Designing a nanobody against a Eubacteriales zinc-binding protein

The target, a zinc-binding protein from Eubacteriales or possibly one domain of it, has this sequence: MDVQKEYERIKALFDGADESQLSLIDGTLWEAARIRVELNSLHEIVKQSGLIKVHPQNPALQKELPVSKLIVKTRANYLNYISKLASLLGKNIDDEDEDLSDYE

The binder, a nanobody, starts from this sequence: EVQLVESGGGLVQAGGSLRLFCAASGFTSDSTLDAWLRQAPGKRREWVALILSNGRAYYADSVKDRFTISRDNAKNTVSLQMNSLKPEDTAIYFCARIDSDFGALWGQGTQVTVSS

Here is the predicted structure of the unmutated complex.
């Protein structure tokens, strides 16, 4: 899995967005793609080692291995970036002045 | 296996309403984002509506105030209520999901045809 391909796969969900919307989300698209590739690599390590059981409903039930904690953190980071993509898509270039509210 | 299956498409007259459903199965993690997109014959696919895990929804300008996306977490379904339909809404409608474990996934599509 490479970052360019994942970027294109995520971007496809936003097909038809205008150039101003795509410009707003492009950096976030790249970061989301990088995080997804990292997450996939972490899952491959766990499959080879057999060192983790992931509970999809409650991450706290995961075995306390260093890789398992990193997977949980990386998934949470991925979810944050996907949420940011959606919020930025709901704005146009004229709404850019409101981006400072995400500062919080 | 993870799967998204659309249903509810069909033929409807202009001004009418239709509700699409997307059934998700096999997922072991929470959805981050669910979306509806559409592709008219000879045109590029375009996003229509999306909904985040917290319930916040966003719409393309062409469908704003006419379409409503919603999610039923208990049934693991996402729906698109389409009101005041126009012939320009004629397309194959796809549901899509961004999932942290499986990436971006797509259904096979359902046809919506709006006659004048």
């Amino acid at each position: 899995m490479d970052v360019q391909k994942e970027y294109e796969r995520i971007k496809a969900l936003f097909d038809g967005a205008d150039e101003s919307q795509l410009s707003l989300i492009d950096g976030t698209l790249w970061e989301a793609a990088r995080i997804r590739v990292e997450l996939n690599s972490l899952h491959e390590i766990v499959k080879q080692s057999g060192l983790i059981k992931v509970h999809p409903q409650n991450p706290a039930l995961q075995k306390e291995l260093p890789v398992s904690k990193l997977i949980v953190k990386t998934r949470a980071n991925y979810l944050n970036y996907i949420s940011k993509l959606a919020s930025l898509l709901g704005k146009n270039i004229d709404d850019e002045d409101e981006d400072l509210s995400d500062y919080e | 296996e993870v799967q998204l299956v659309e249903s509810g498409g069909g033929l409807v007259q202009a001004g009418g309403s239709l509700r699409l459903f997307c059934a998700a199965s096999g997922f072991t993690s929470d959805s981050t984002l669910d979306a509806w997109l559409r592709q008219a014959p000879g045109k590029r696919r375009e996003w229509v509506a999306l909904i985040l895990s917290n319930g916040r929804a966003y719409y393309a300008d062409s469908v704003k105030d006419r379409f409503t996306i919603s999610r039923d977490n208990a049934k693991n379904t996402v729906s698109l209520q389409m009101n005041s339909l126009k012939p320009e809404d004629t397309a194959i409608y796809f549901c899509a999901r961004i999932d942290s474990d499986f990436g971006a996934l797509w259904g096979q599509g359902t046809q919506v045809t709006v006659s004048s």

The site is mostly helical. Target Leu13, Phe14, Tyr78, Leu79, Ile82 and Ala86 offer a hydrophobic surface, bordered by Arg9, Asp15, Arg36, His43 and Arg75. The binder meets it with all three CDR loops and part of its framework. Numbering runs sequentially along each chain and follows no antibody scheme.

All structures and binding outcomes here are computed predictions, not measurements. Each trial mutates the working design, the best so far, and is compared with it.

Q: Binder Ala96 in CDR3 rests against target Leu13, while binder Gly103 grazes target Glu6 and Arg36. Can I order A96I/G103Q without worrying about losing binding?

A: No, predicted binding drops sharply, and the pair is discarded. The model cannot place the variant reliably. Both mutations enlarge small residues, so crowding is plausible, but either could be responsible.

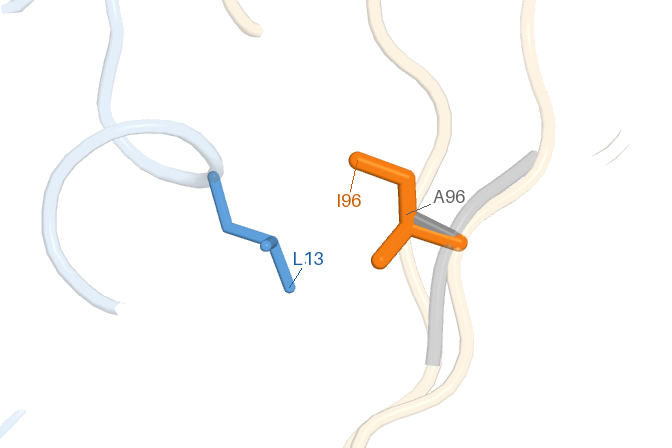
A96I near target Leu13, overlaid on the earlier pose, with the old side chain gray, the new one orange and target residues blue. Dashes in these pictures mark polar contacts in a single prediction; the description keeps to bonds found in a majority of the models.

Q: Binder Ile98 in CDR3 nestles among target Leu13, Tyr78 and Ile82. Would you be able to tell me whether I98F damages the interface?

A: Yes, binding likely suffers badly, so Ile98 stays. No dependable complex emerges. Phenylalanine is also hydrophobic, but its rigid ring may not fit a space that suits isoleucine.

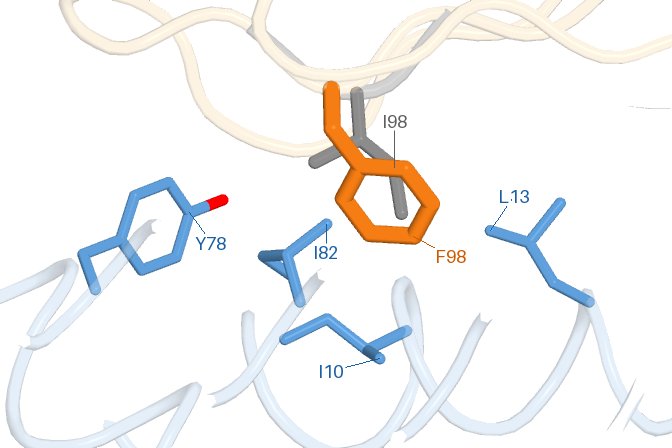
I98F with target Ile10, Leu13, Tyr78 and Ile82.

Q: Binder Tyr58 in CDR2 lies over target Ala86, Ser87 and Gly90. How would you rate Y58P: helps, hurts, or neutral?

A: It hurts predicted binding and is set aside. The variant's placement is uncertain. Small target residues leave room for a flat ring, and proline probably gives up that coverage while constraining the binder's backbone.

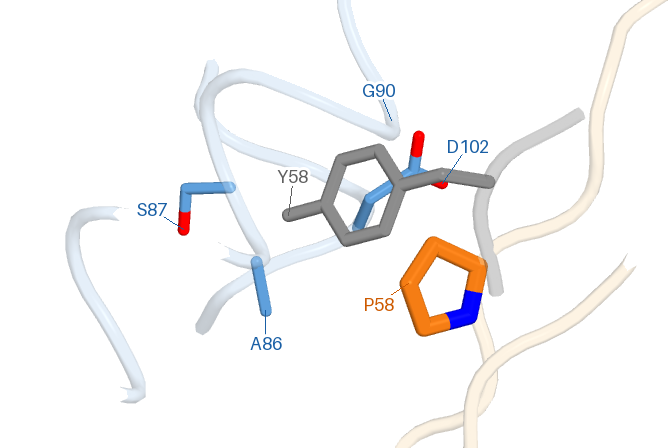
Y58P with target Ala86, Ser87 and Gly90.

Q: Binder Leu52 in CDR2 contacts target Ser83 and Ala86. How does L52I alter the interaction?

A: The predicted interaction is enhanced, and L52I joins the working design. Ile52 keeps Ser83 but loses Ala86 in this model, and binder Trp47 loses target Ala17. The contacts do not explain the gain, though branching nearer the backbone might steady the loop.

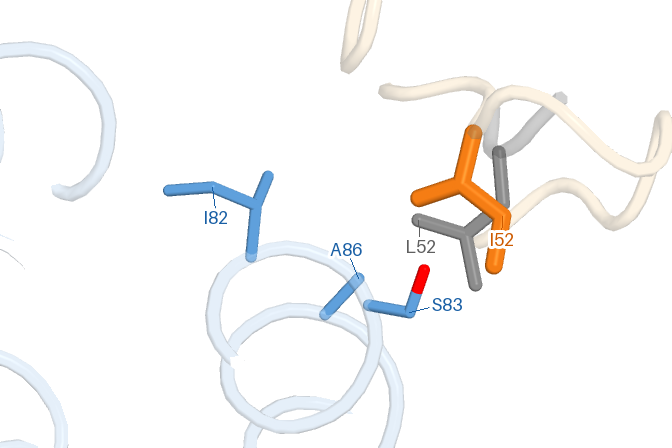
L52I with target Ile82, Ser83 and Ala86.

Q: Binder Leu50 in CDR2 touches target Phe14 and Ala86. Binder Asp101 in CDR3 forms a salt bridge with target Arg75, a hydrogen bond with His43 and a backbone hydrogen bond with Arg36. Can I order L50G/D101N without risking binding?

A: No, binding likely drops, and neither mutation is kept. Asn101 retains the hydrogen bonds but not the salt bridge. Gly50 makes no lasting contact, and binder Trp47 loses target Phe14 and its backbone bond to Asp15. Removing leucine may loosen this hydrophobic cluster, although the two effects cannot be separated.

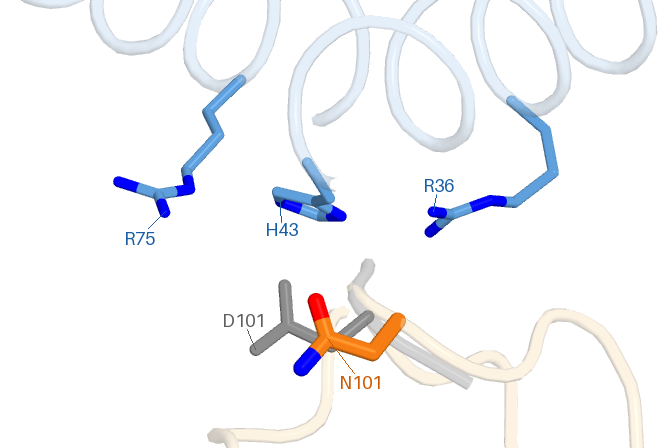
D101N with target Arg36, His43 and Arg75.

Q: Binder Asp101 still engages target Arg36, His43 and Arg75, and nearby binder Ala104 touches target Arg9. Does D101W/A104E damage the interface?

A: No, it likely benefits binding, and both mutations are carried forward. Trp101 gives up the Arg75 salt bridge, lies against target His43 and Lys47, and makes backbone hydrogen bonds to Arg36 and His43. Glu104 forms a salt bridge with Arg9, despite the like charge of target Glu6 nearby. Binder Asp99 gains a backbone bond to Arg36, while binder Ser100 loses target Arg75 and Tyr78. The ring, the new charge pair or both could account for the gain.

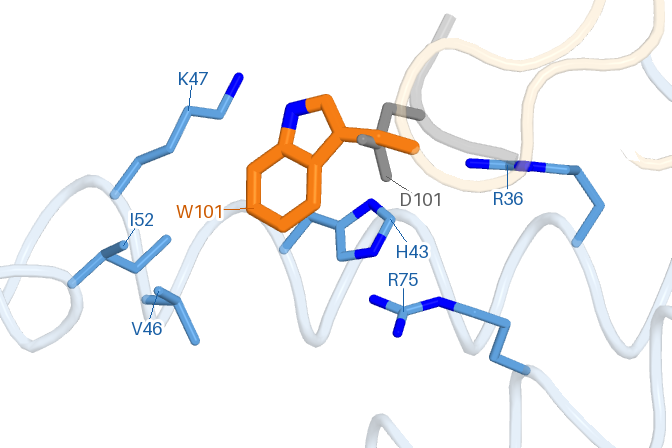
D101W with target Arg36, His43, Val46, Lys47 and Arg75.

Q: Binder Glu104 now pairs with target Arg9, close to Glu6. Does E104Y help, hurt, or make no difference?

A: It hurts predicted binding severely, so Glu104 stays. Tyr104 touches target Arg9, Ile10 and Leu13, but the salt bridge is gone. Binder Ala96 also loses target Leu13, and binder Trp101 loses target Lys47. The ring seems to gain contacts at its neighbors' expense.

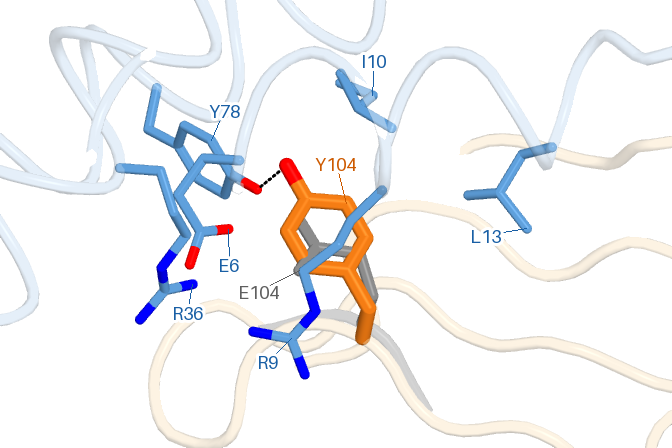
E104Y with target Glu6, Arg9, Ile10 and Leu13.

Q: Binder Tyr58 covers target Ala86, Ser87 and Gly90, and binder Glu104 pairs with target Arg9. What does Y58D/E104Y do to the interaction?

A: The modelled interaction is greatly diminished, and the working design stands. No trustworthy arrangement is found. E104Y is already costly alone, so this says little about aspartate at 58.

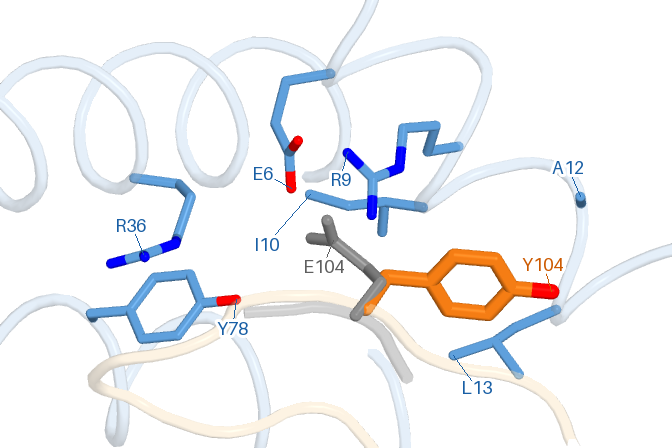
E104Y with target Glu6, Arg9, Ile10, Ala12 and Leu13.

Q: Binder Thr32 in CDR1 contacts target Leu79, and binder Ile52 contacts target Ser83. Is T32S/I52L safe to order?

A: No, binding is expected to fall steeply, and both are rejected. Ser32 only brushes target Leu79 and Ile82. Leu52 touches Ser83 and Ala86, while binder Trp101 loses its backbone bond to target His43. Undoing the earlier gain at 52 probably contributes, as may losing threonine's methyl group.

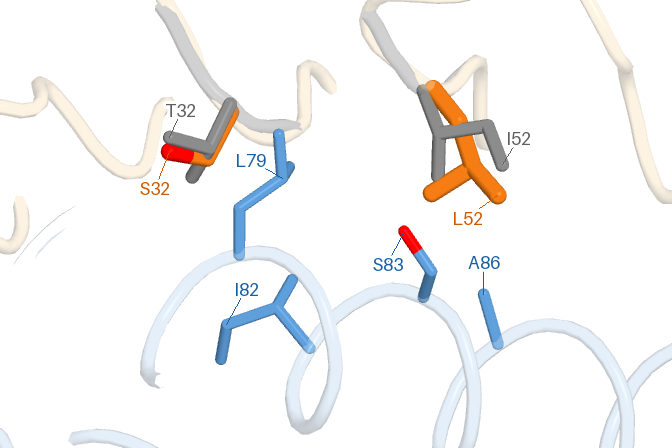
T32S/I52L with target Leu79, Ile82, Ser83 and Ala86.

Q: Binder Glu104 holds its salt bridge to target Arg9. Can you tell me whether E104P damages the interface?

A: Yes, predicted binding suffers heavily, and glutamate remains. Pro104 touches target Arg9 and Ile10 and bonds to Arg9 through its backbone, but cannot pair charges. Binder Asp99 loses its bond to target Arg36, and binder Trp101 loses Lys47 and its bond to His43, suggesting that proline also reshapes CDR3.

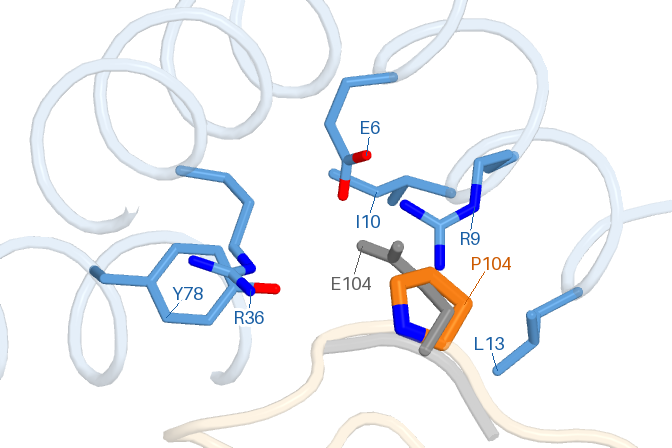
E104P with target Glu6, Arg9, Ile10 and Arg36.

Q: Binder Asp99 in CDR3 makes a backbone hydrogen bond to target Arg36. How does D99Y rate: helpful, harmful, or neutral?

A: Very harmful in the prediction, so Asp99 stays. The binder has no reliable placement. Tyrosine could make the same backbone bond, so that contact does not explain the loss. Aspartate may instead support the loop's shape.

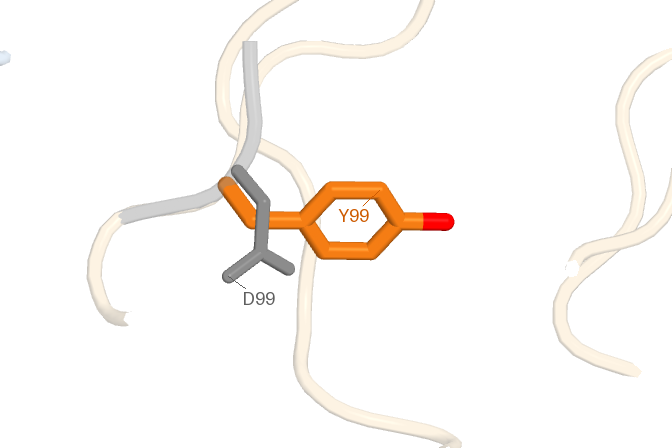
D99Y overlaid on the earlier pose, with no target residue close enough to draw.

Q: Binder Thr32 touches target Leu79, and binder Ile98 sits among target Leu13, Tyr78 and Ile82. How does T32K/I98F change the interaction?

A: The computed interaction is much weaker, and the pair is dropped. The complex is left unresolved. I98F alone does similar damage, so lysine's effect is unknown.

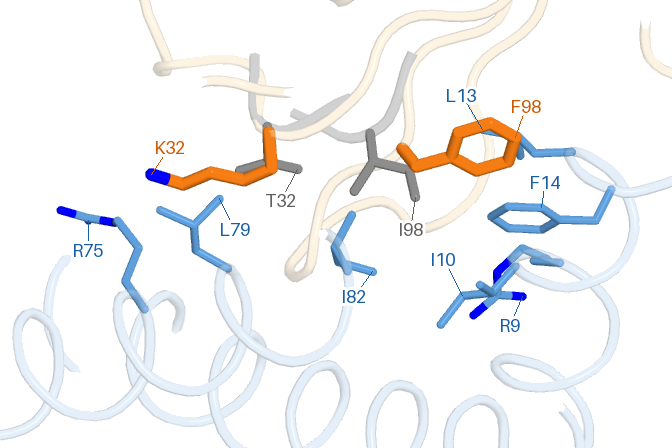
T32K/I98F overlaid on the earlier pose, with target Leu13, Phe14, Arg75, Leu79 and Ile82.

Q: Binder Thr32 still leans on target Leu79. Can I order T32Y without fear of losing binding?

A: Yes, predicted binding improves, and T32Y enters the working design. Tyr32 spans target Tyr78, Leu79 and Ile82. Its ring probably covers hydrophobic surface that threonine is too short to reach.

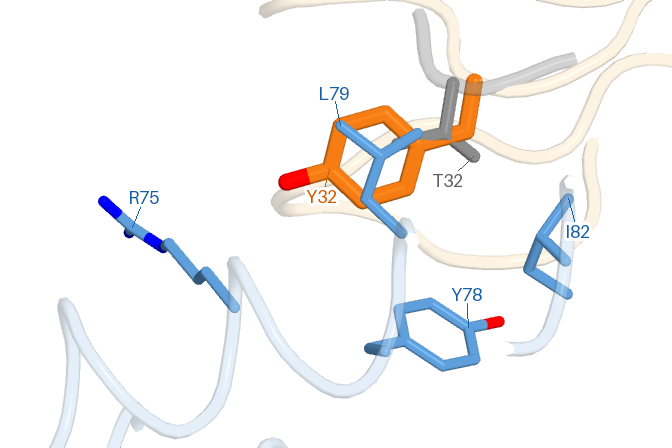
T32Y with target Arg75, Tyr78, Leu79 and Ile82.

Q: Binder Leu33 in CDR1 contacts target Phe14 and Ile82, and binder Leu50 contacts target Phe14 and Ala86. Would L33S/L50I harm the interface?

A: Yes, binding likely suffers greatly, so both leucines stay. Ile50 keeps the same partners, but Ser33 merely skims target Leu79 and Ile82. Binder Tyr32 loses target Tyr78 and Leu79, and binder Ala96 loses Leu13. New links elsewhere, including a salt bridge from binder Arg56 to target Asp95, do not compensate. A small polar residue in the hydrophobic center is the likelier cause, though it is not tested alone.

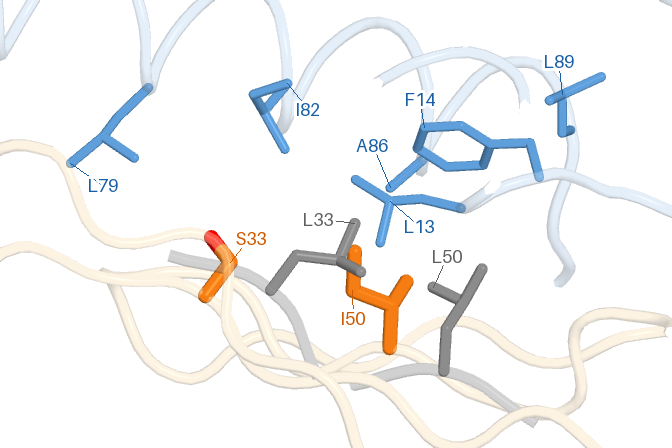
L33S/L50I with target Phe14, Leu79, Ile82 and Ala86.

Q: Binder Tyr32 covers target Tyr78, Leu79 and Ile82. Binder Trp101 lies against target His43, Val46 and Lys47, with backbone bonds to Arg36 and His43. Is Y32H/W101D helpful, harmful, or neutral?

A: It is predicted to be very harmful and is not adopted. The model settles on no convincing complex. Both positions become smaller and more polar, probably sacrificing hydrophobic coverage in unknown shares.

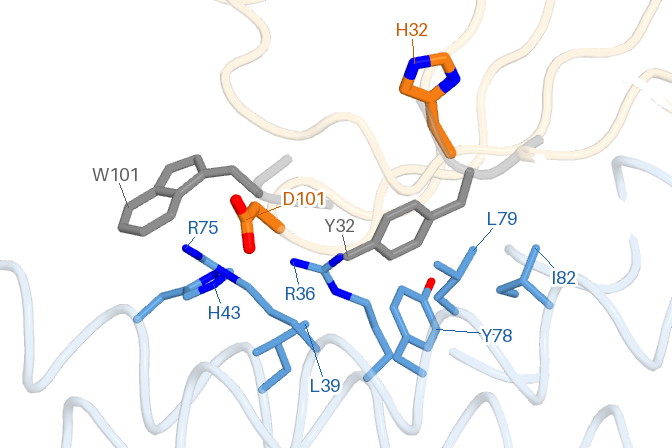
Y32H/W101D overlaid on the earlier pose, with target Arg36, His43, Tyr78, Leu79 and Ile82.

Q: Binder Ser53 in CDR2 makes only glancing contact with target Leu79 and Ser83. How does S53V alter the interaction?

A: It leaves the predicted interaction essentially unaltered, and Ser53 is retained. Val53 rests against Leu79, but this seemingly peripheral contact brings no clear benefit.

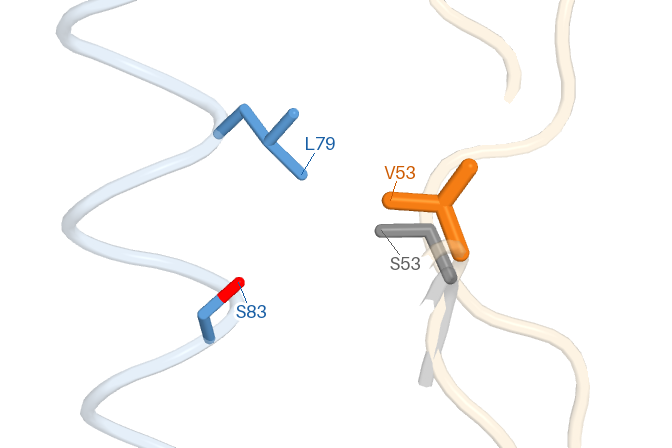
S53V with target Leu79 and Ser83.

The best design overall carries T32Y/L52I/D101W/A104E. It is predicted to bind far better than the start, with a confidently modelled interface.

Its sequence is: EVQLVESGGGLVQAGGSLRLFCAASGFTSDSYLDAWLRQAPGKRREWVALIISNGRAYYADSVKDRFTISRDNAKNTVSLQMNSLKPEDTAIYFCARIDSWFGELWGQGTQVTVSS

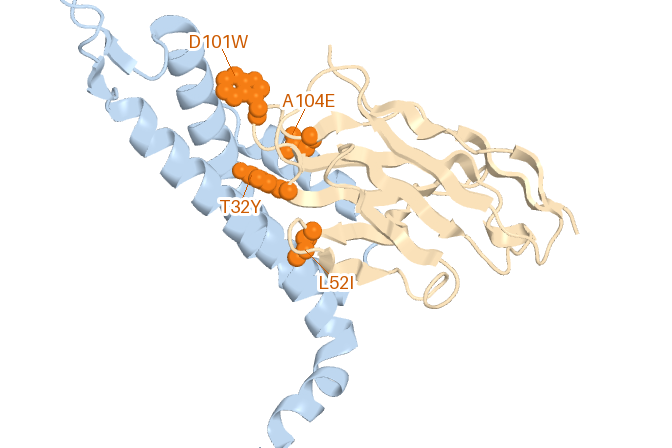
The whole final complex, with the target pale blue, the binder pale orange and side chains that differ from the start as orange spheres.

The predictions favor a closely fitted hydrophobic center. Binder Leu33, Leu50 and Ile98 meet the surface formed by target Leu13, Phe14, Tyr78, Ile82 and Ala86. Tyrosine at binder 32 extends that coverage, tyrosine at 58 covers the small residues around target Gly90, and isoleucine is preferred to leucine at 52. Framework Leu37, Trp47 and Trp106 add hydrophobic contacts and Arg45 pairs with target Asp15, though these are untested.

In CDR3, the predictions favor tryptophan at 101 against target His43, Val46 and Lys47, together with glutamate at 104 facing target Arg9. They also favor keeping Asp99, whose backbone, like those of Ser100 and Trp101, bonds to target Arg36.

They argue against phenylalanine at 98, tyrosine at 99 or 104, and proline at 58 or 104. Paired mutations suggest, less firmly, avoiding larger residues at 96 and 103 and small ones at 33 and 50. Extra contacts are no guarantee of better predicted binding, especially when they displace existing ones.